Researcher: The target is a DUF732 domain-containing protein from Mycobacterium, and the site is a surface formed by its helices. The binder is a nanobody.

Target sequence: MRRVRHVHMRLGGAAVAAALYAVASAGTASAGYPGVPEWYSQAQEHLANTANFMQAAVNAIEANDINALRSACSAVHDEQTIGLQAHLPTPDPALTAALQSEINDFHTATHLCMSLGPNSTPEDLERADAFVHQAIEDLRLVNDILVADLS

Starting nanobody: ELQLVESGGGLVQAGGSLTVSCAASGRTFRDAAMAWSRQAPGKERELVAGIVSNGSTNYADTVKGRFTISRDNAKNTLYLQMNSLKPEDTAMYYCAAAYVGFLTDLGFYAYWGQGTQVTVSG

Co-folded model of the target and the binder:
Amino acid sequence: MRRVRHVHMRLGGAAVAAALYAVASAGTASAGYPGVPEWYSQAQEHLANTANFMQAAVNAIEANDINALRSACSAVHDEQTIGLQAHLPTPDPALTAALQSEINDFHTATHLCMSLGPNSTPEDLERADAFVHQAIEDLRLVNDILVADLS
Amino acid sequence: ELQLVESGGGLVQAGGSLTVSCAASGRTFRDAAMAWSRQAPGKERELVAGIVSNGSTNYADTVKGRFTISRDNAKNTLYLQMNSLKPEDTAMYYCAAAYVGFLTDLGFYAYWGQGTQVTVSG
């Protein structure tokens, strides 16, 4: 059952990825993107810290540690909405749009996460998870654009 | 661009140990999320272990307690120490990297090496 649901989500993700891949392919027609390597060198720590704190959130969930989870979510919130946001716009408008989308999704997701507590319902958890999944899909696009822009 | 080259594969007897390495070159290794995946003949590629820039790790259940992922940012090298090897561990092992990524989703990894073969006889 869970694997069948996972396959359905990936099929939906594949359709979105195909559309976004066409956009990224248009962007990769040029040899790299001027200014993006310099932008990345200044912004990359916030992307790395986001990944680090997302892993901390996963670890907190596995440990059933709500305080660690809220702390990790607060750290993701700050890396995204303060840290990474301060580096927008990028030289590449497509990268800017993808980053702004994922920042907005993480903003929503982390606020839902930070609001979790003993009175949270299964619906509250599912809503937080849905926004996390959307933010993750936006990060996939960011990653694809960076591959092209840094080539 | 980030380039990845695996090495250290070979033939090992069941119960033995082997370390595979991945040399990274290019813009930045230090901040990349990195992973090892594997693909056995006739099977789908699967995530084995991942590591984020601060050293936090995640492992597939099938390798927990036997495999250790680590990174040496000074040498731009990713390692997989494999202990208590089983014939089921026979696969092509691939190094992977992402600029942004979660350790549990192979779809994030945009850079892949050519692979190194590990064969466990036994």

Modeller: All structures and outcomes here are computed, and none is confirmed by experiment. Residues are numbered sequentially along each chain, without an antibody scheme. Each candidate is compared with the parent, the best design so far.

Researcher: How would you describe the impact of A98→Y, in CDR3, on binding?

Modeller: Strongly negative, the predictions say, so the parent stays. Alanine only grazes target N143, and with tyrosine the nanobody has no reliable placement. There may be no room for a ring here.

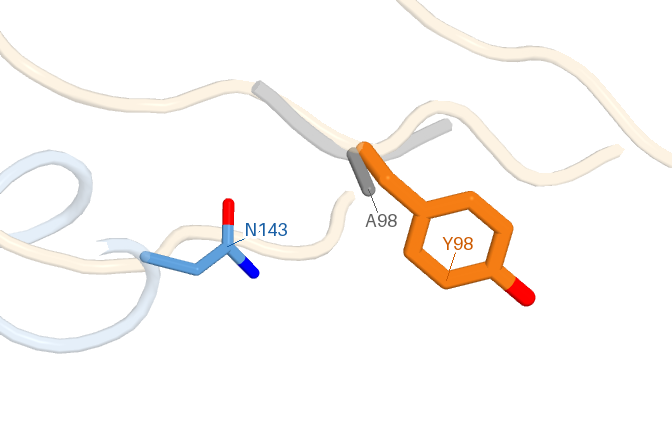
A98→Y is laid onto the parent's pose near target N143, with the old side chain gray, the new one orange and the target blue. Here and below, any dashes link polar atoms that lie close in one sampled model; some don't hold up in repeat predictions, and the text doesn't count them.

Researcher: I only have budget for candidates that improve binding. Does N58→Y, in CDR2, qualify?

Modeller: It doesn't; predicted binding is flat. Asparagine skims target Q55, V58 and E62, while tyrosine skims only Q55. The nanobody shifts, separating its D31 from target A48 and breaking the hydrogen bonds from its S53 to target N52, at no evident cost.

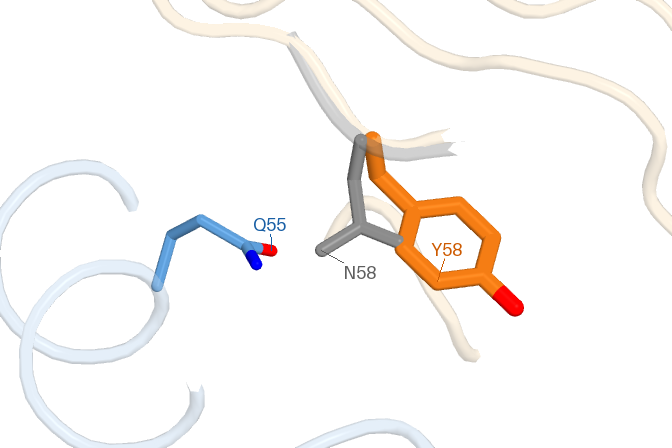
N58→Y is shown with target Q55, the parent laid onto the new pose.

Researcher: Does T28→K, in CDR1, improve affinity?

Modeller: No, computed affinity is steady. Threonine lightly brushes target Y40 and Q44, and lysine finds no lasting partner, so little seems to be lost.

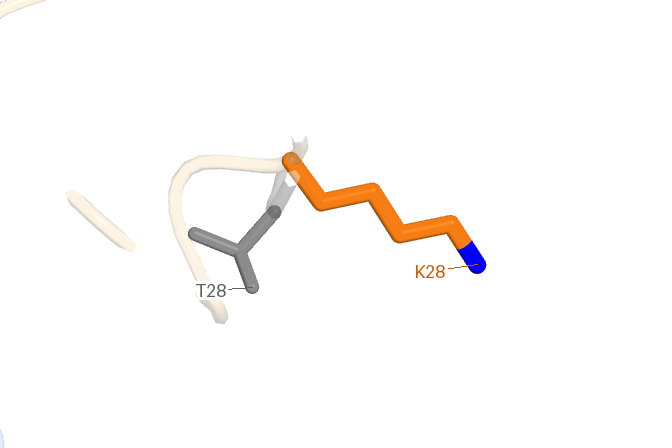
T28→K is shown in the new pose, with no target residue close enough to draw.

Researcher: Is A98→D worth synthesizing if my goal is tighter binding?

Modeller: No, it is predicted to bind far worse. Alanine's faint contact with target N143 again gives way to an uncertain pose. Since both tyrosine and aspartate do this, the position probably needs something small and uncharged.

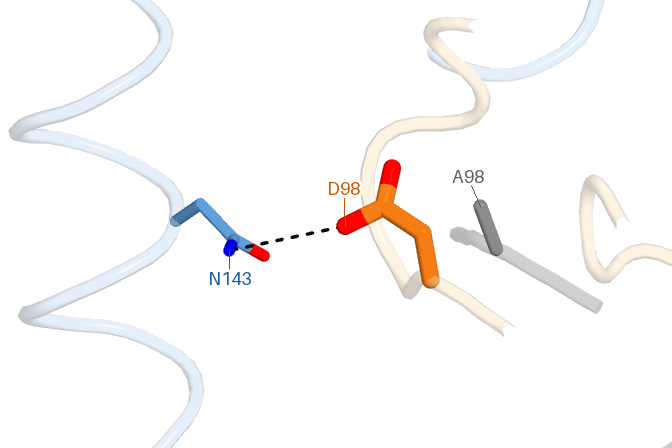
A98→D is shown beside target N143.

Researcher: What impact does R27→K, in CDR1, have on binding?

Modeller: A negligible one, in the predictions. Arginine rests against target P37, whereas lysine keeps the charge but no stable contact. Binder D31, N54 and S56 also lose interactions, so the contacts don't explain the level result.

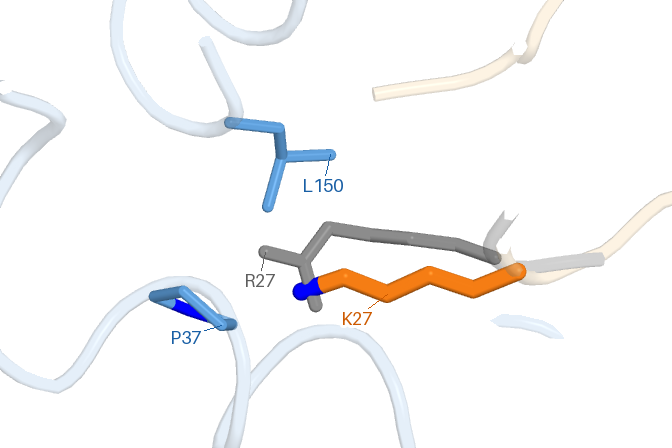
R27→K is shown with target P37 and L150.

Researcher: Does combining D31→F, V52→N and Y111→W, one in each CDR, qualify for my budget?

Modeller: It doesn't; modelled binding is flat, and the start remains the parent. Binder position 31 lets go of target Q44 and A48, and position 111 of target V147. The new asparagine trades valine's packing on target A51 and N52 for a hydrogen bond to that N52, while neighbouring CDR2 backbone bonds disappear.

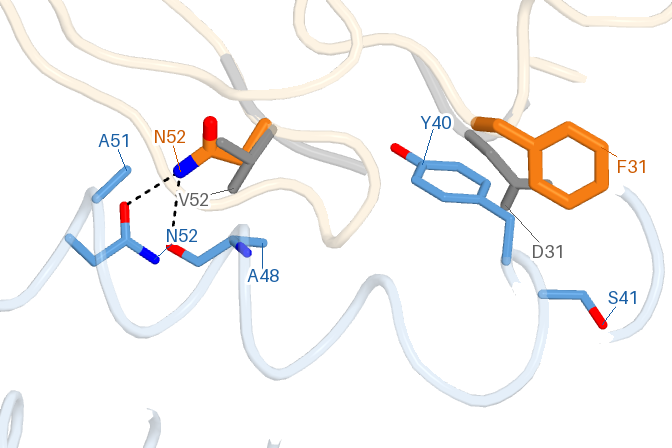
D31→F and V52→N are shown with target Y40, S41, A48, A51 and N52.

Researcher: Can you tell me whether D31→Y alone improves affinity?

Modeller: Yes, predicted affinity improves greatly, and this becomes the parent. Aspartate lies against target Q44 and A48; tyrosine keeps these and reaches E45 too. The ring plausibly covers more of the helix, and removing a negative charge near that glutamate may also help.

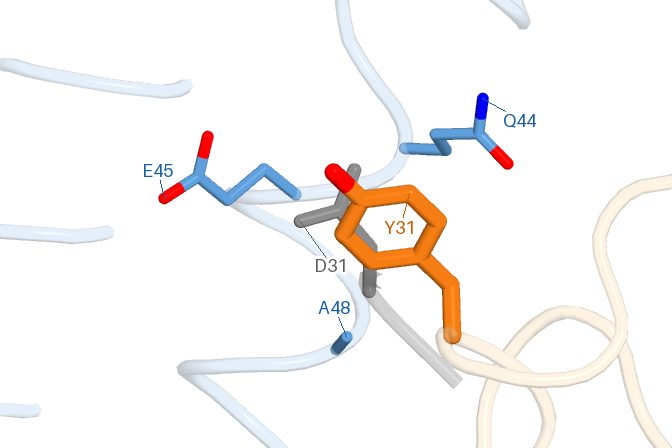
D31→Y is shown with target Q44, E45 and A48.

Researcher: Is G107→S, in CDR3, worth making for tighter binding?

Modeller: Probably not; computed binding looks unchanged. Serine turns glycine's glancing contact with target R140 into a hydrogen bond. That arginine already forms a salt bridge with binder D105, so another polar partner may add little.

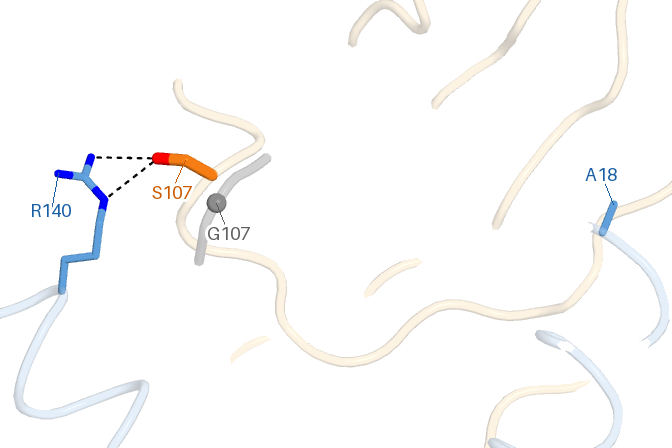
G107→S is shown with target A18 and R140.

Researcher: How would you describe the impact of T28→N in CDR1 with F102→P and G107→S in CDR3?

Modeller: Positive, by prediction, and all three are carried forward. Binder N28 hydrogen-bonds to target Q44, which threonine only brushed, and S107 bonds to target R140. Proline keeps phenylalanine's contact with target I136 but not M54. As the pose shifts, target N143 gains packing from binder F108 and loses its backbone hydrogen bond with binder Y99. Serine alone changed little, but no single replacement can take the credit.

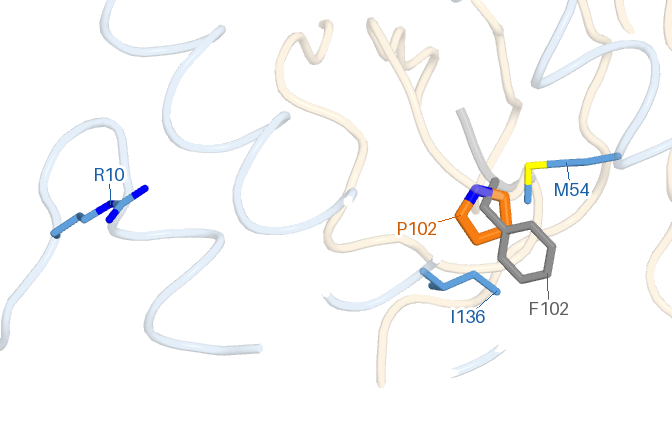
F102→P is shown with target R10, M54 and I136.

Researcher: Does Y31→V with V52→L and S53→L in CDR2 earn a place in the budget?

Modeller: It doesn't; expected binding is flat. Valine gives up tyrosine's packing and merely grazes target Y40 and Q44. Binder L52 gains target A48 and loses Q55, while L53 exchanges hydrogen bonds to target N52 for packing on Q44. The shifted pose brings binder E1 and A32 into contact, perhaps offsetting these losses and others at binder N54 and L103.

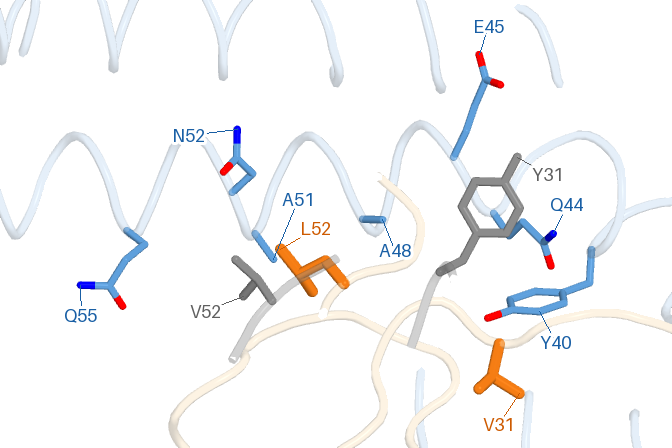
V52→L and Y31→V are shown with target residues including Q44, A48, A51 and N52.

Researcher: Does A110→G, in CDR3, raise affinity?

Modeller: No, modelled affinity holds steady, though the pose moves. Alanine scarcely reaches target V147, and glycine is similarly marginal near N143 and V147. The methyl group seems to matter little in this parent.

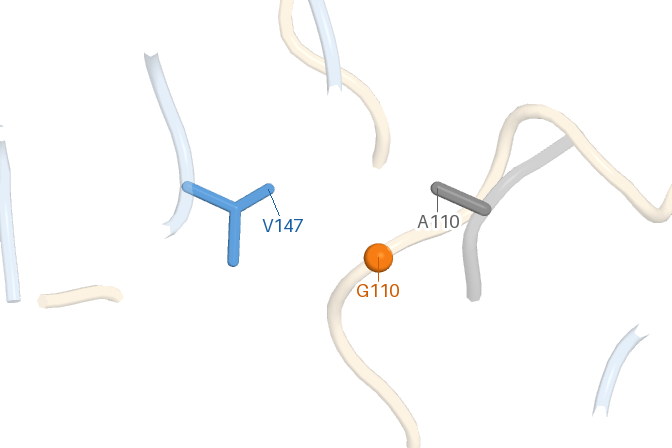
A110→G is shown beside target V147.

Researcher: Would T57→F, in CDR2, be worth synthesizing?

Modeller: Probably not; predicted binding looks the same. Either residue hydrogen-bonds to target Q55 through the backbone, which presumably makes the side chain unimportant.

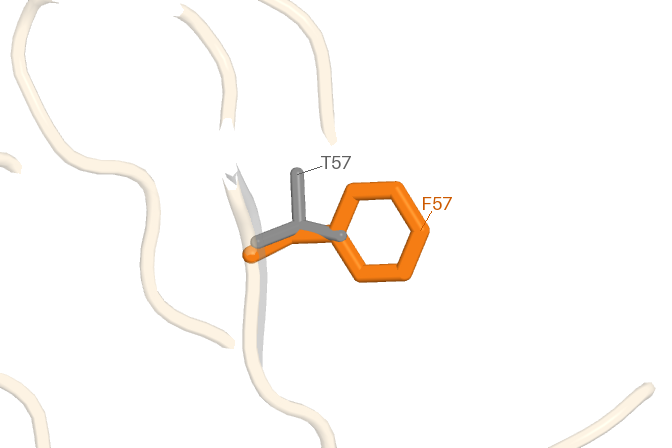
T57→F is shown with no target residue near enough to draw.

Researcher: What is the impact of S56→T, next door?

Modeller: Negligible, going by the predictions. Both side chains sit against target Q55. The pose adjusts so that binder N58 takes over from V52 on that glutamine and binder A110 meets target V147, with no net benefit.

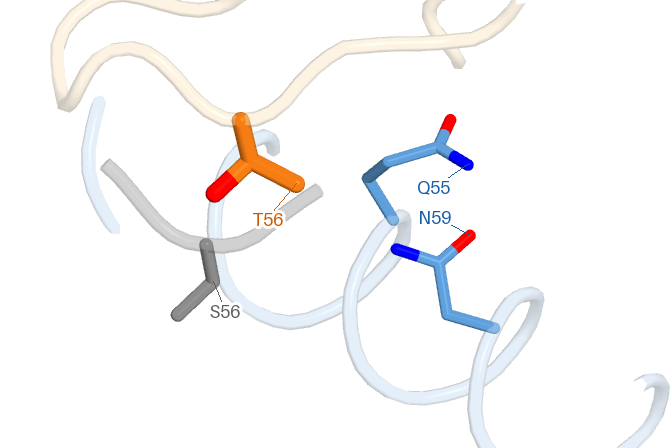
S56→T is shown with target Q55 and N59.

Researcher: Does Y99→H, in CDR3, qualify as an improvement?

Modeller: It qualifies; predicted binding goes up, making this the parent. Tyrosine lies against target Y40, L146, V147 and L150. Histidine gives up V147, keeps the rest and adds a hydrogen bond to Y40, so a smaller polar ring may suit the edge of this hydrophobic patch. Binder N28, N58 and A110 also gain packing on target Q44, Q55 and V147, respectively.

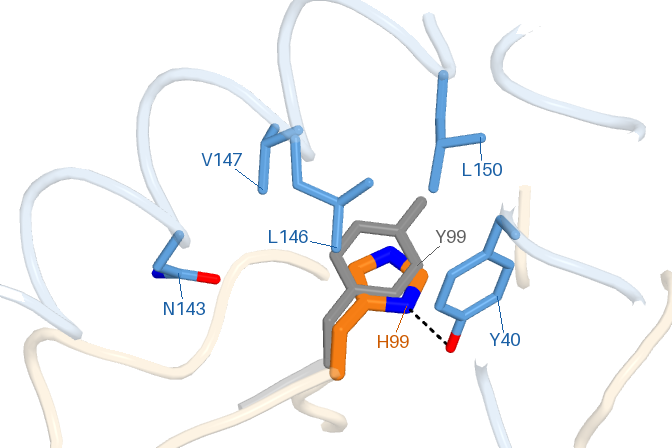
Y99→H is shown with target Y40, N143, L146, V147 and L150.

Researcher: Does affinity improve with Y31→W plus G101→T and L103→F in CDR3?

Modeller: No, computed affinity drops. Tryptophan covers the same target residues as tyrosine. Glycine lies loosely by target A51, M54 and L139, but threonine brushes only A51. The pose shifts, and binder positions 103 and 58 both leave target Q55. Extra bulk in CDR3 may be responsible, though the replacements aren't tested separately.

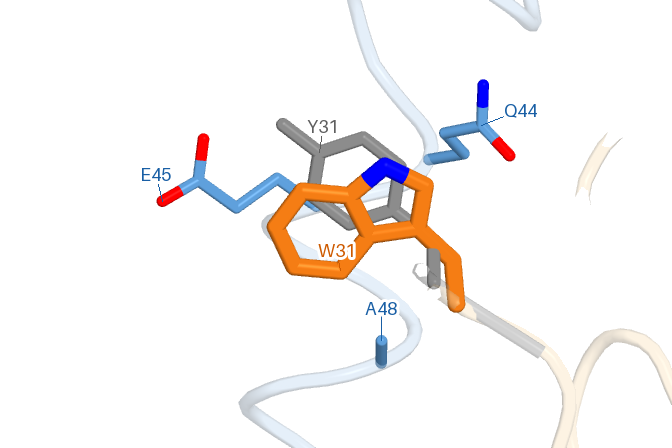
Y31→W is shown with target Q44, E45 and A48.

Researcher: If I want tighter binding, is N54→T in CDR2 worth making?

Modeller: No, it is expected to bind worse. Threonine still touches target N52 but loses asparagine's backbone hydrogen bond to it. Binder V52 also leaves target A51, and binder N58 leaves target Q55. Branching so near the backbone may distort the loop.

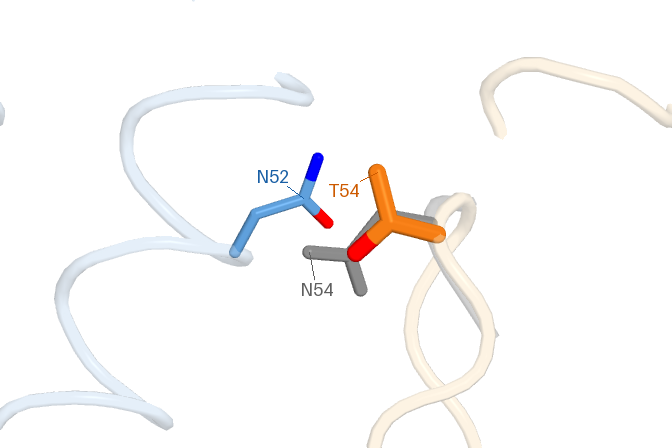
N54→T is shown beside target N52.

Researcher: How would you describe the effect of V100→Y, in CDR3?

Modeller: Negative, as modelled. Valine nestles against target L47, L139 and N143. Tyrosine keeps L47 and L139, reaches target T50 and V142, and hydrogen-bonds to target Q80 and E102. However, the pose moves and binder P102 comes off target I136, suggesting that the large ring unseats the loop.

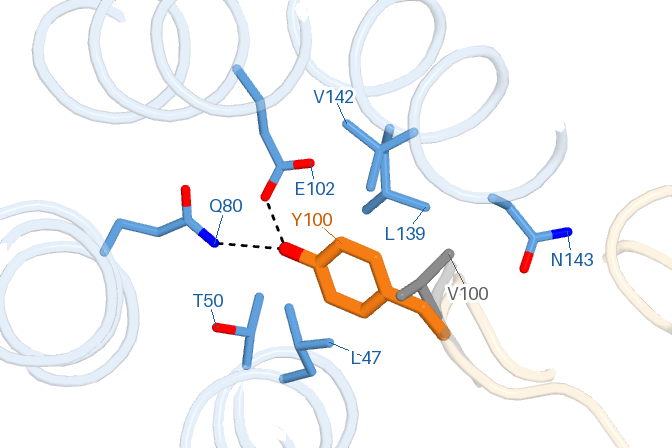
V100→Y is shown with target residues including L47, Q80, E102 and L139.

Researcher: Does the combination of Y31→S, A98→G and H99→F qualify for my budget?

Modeller: It doesn't; predicted binding goes down. Serine hydrogen-bonds to target Q44 but lacks tyrosine's reach to E45 and A48. Phenylalanine adds packing on target N143 and V147 but cannot form histidine's bond to Y40. Binder position 98 has no stable contact either way, and backbone bonding to target N143 passes from binder F108 to V100. The losses at 31 and 99 are plausible causes, but neither is isolated.

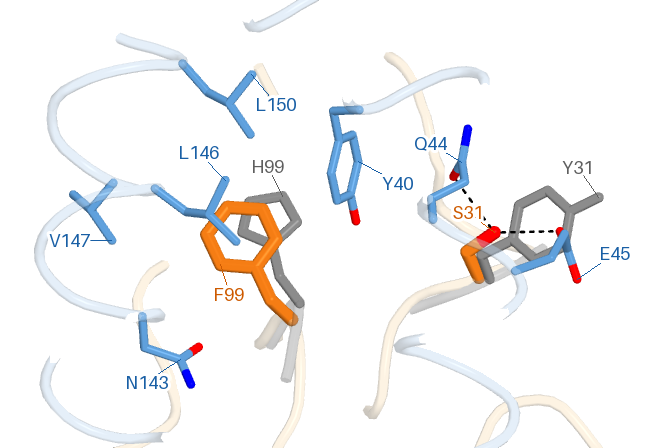
H99→F and Y31→S are shown with target residues including Y40, Q44, E45 and L146.

Researcher: Which design comes out best overall?

Modeller: The one carrying T28→N, D31→Y, Y99→H, F102→P and G107→S. It is predicted to bind far better than the start, with a confidently modelled interface.

Its sequence: ELQLVESGGGLVQAGGSLTVSCAASGRNFRYAAMAWSRQAPGKERELVAGIVSNGSTNYADTVKGRFTISRDNAKNTLYLQMNSLKPEDTAMYYCAAAHVGPLTDLSFYAYWGQGTQVTVSG

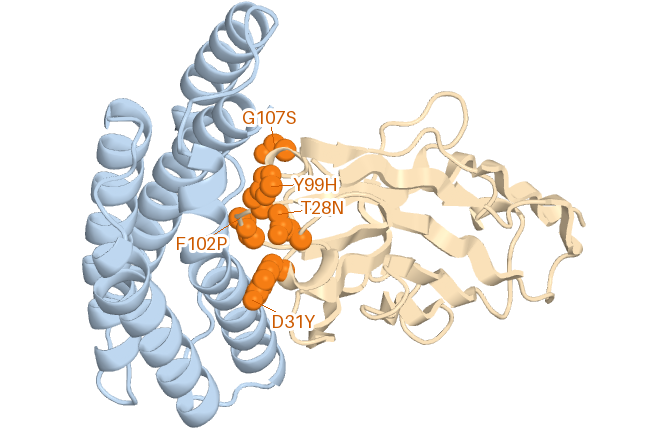
The final complex shows the target in pale blue and the binder in pale orange, with side chains that differ from the start as orange spheres.

Researcher: What does this target want from a binder?

Modeller: In CDR1, the predictions favor tyrosine at 31, lying across target Q44, E45 and A48. In CDR2, they favor keeping N54, which joins S53 in hydrogen-bonding to target N52. In CDR3, they favor histidine at 99 beside target Y40 and a compact hydrophobic residue at 100 against target L47 and L139.

Binder N28 and S107 offer hydrogen bonds to target Q44 and R140, and P102 meets target M54 and I136 in the final structure, but these are favored only as a group. Binder D105 pairs with target R140, and F108 covers target I136, L139, R140 and N143, though no candidate varies either.

The predictions argue against bulk or negative charge at binder position 98, a large ring at 100 and threonine at 54, and less certainly against enlarging 101 and 103. Extra contacts alone do not ensure tighter predicted binding, so weigh each against what it displaces.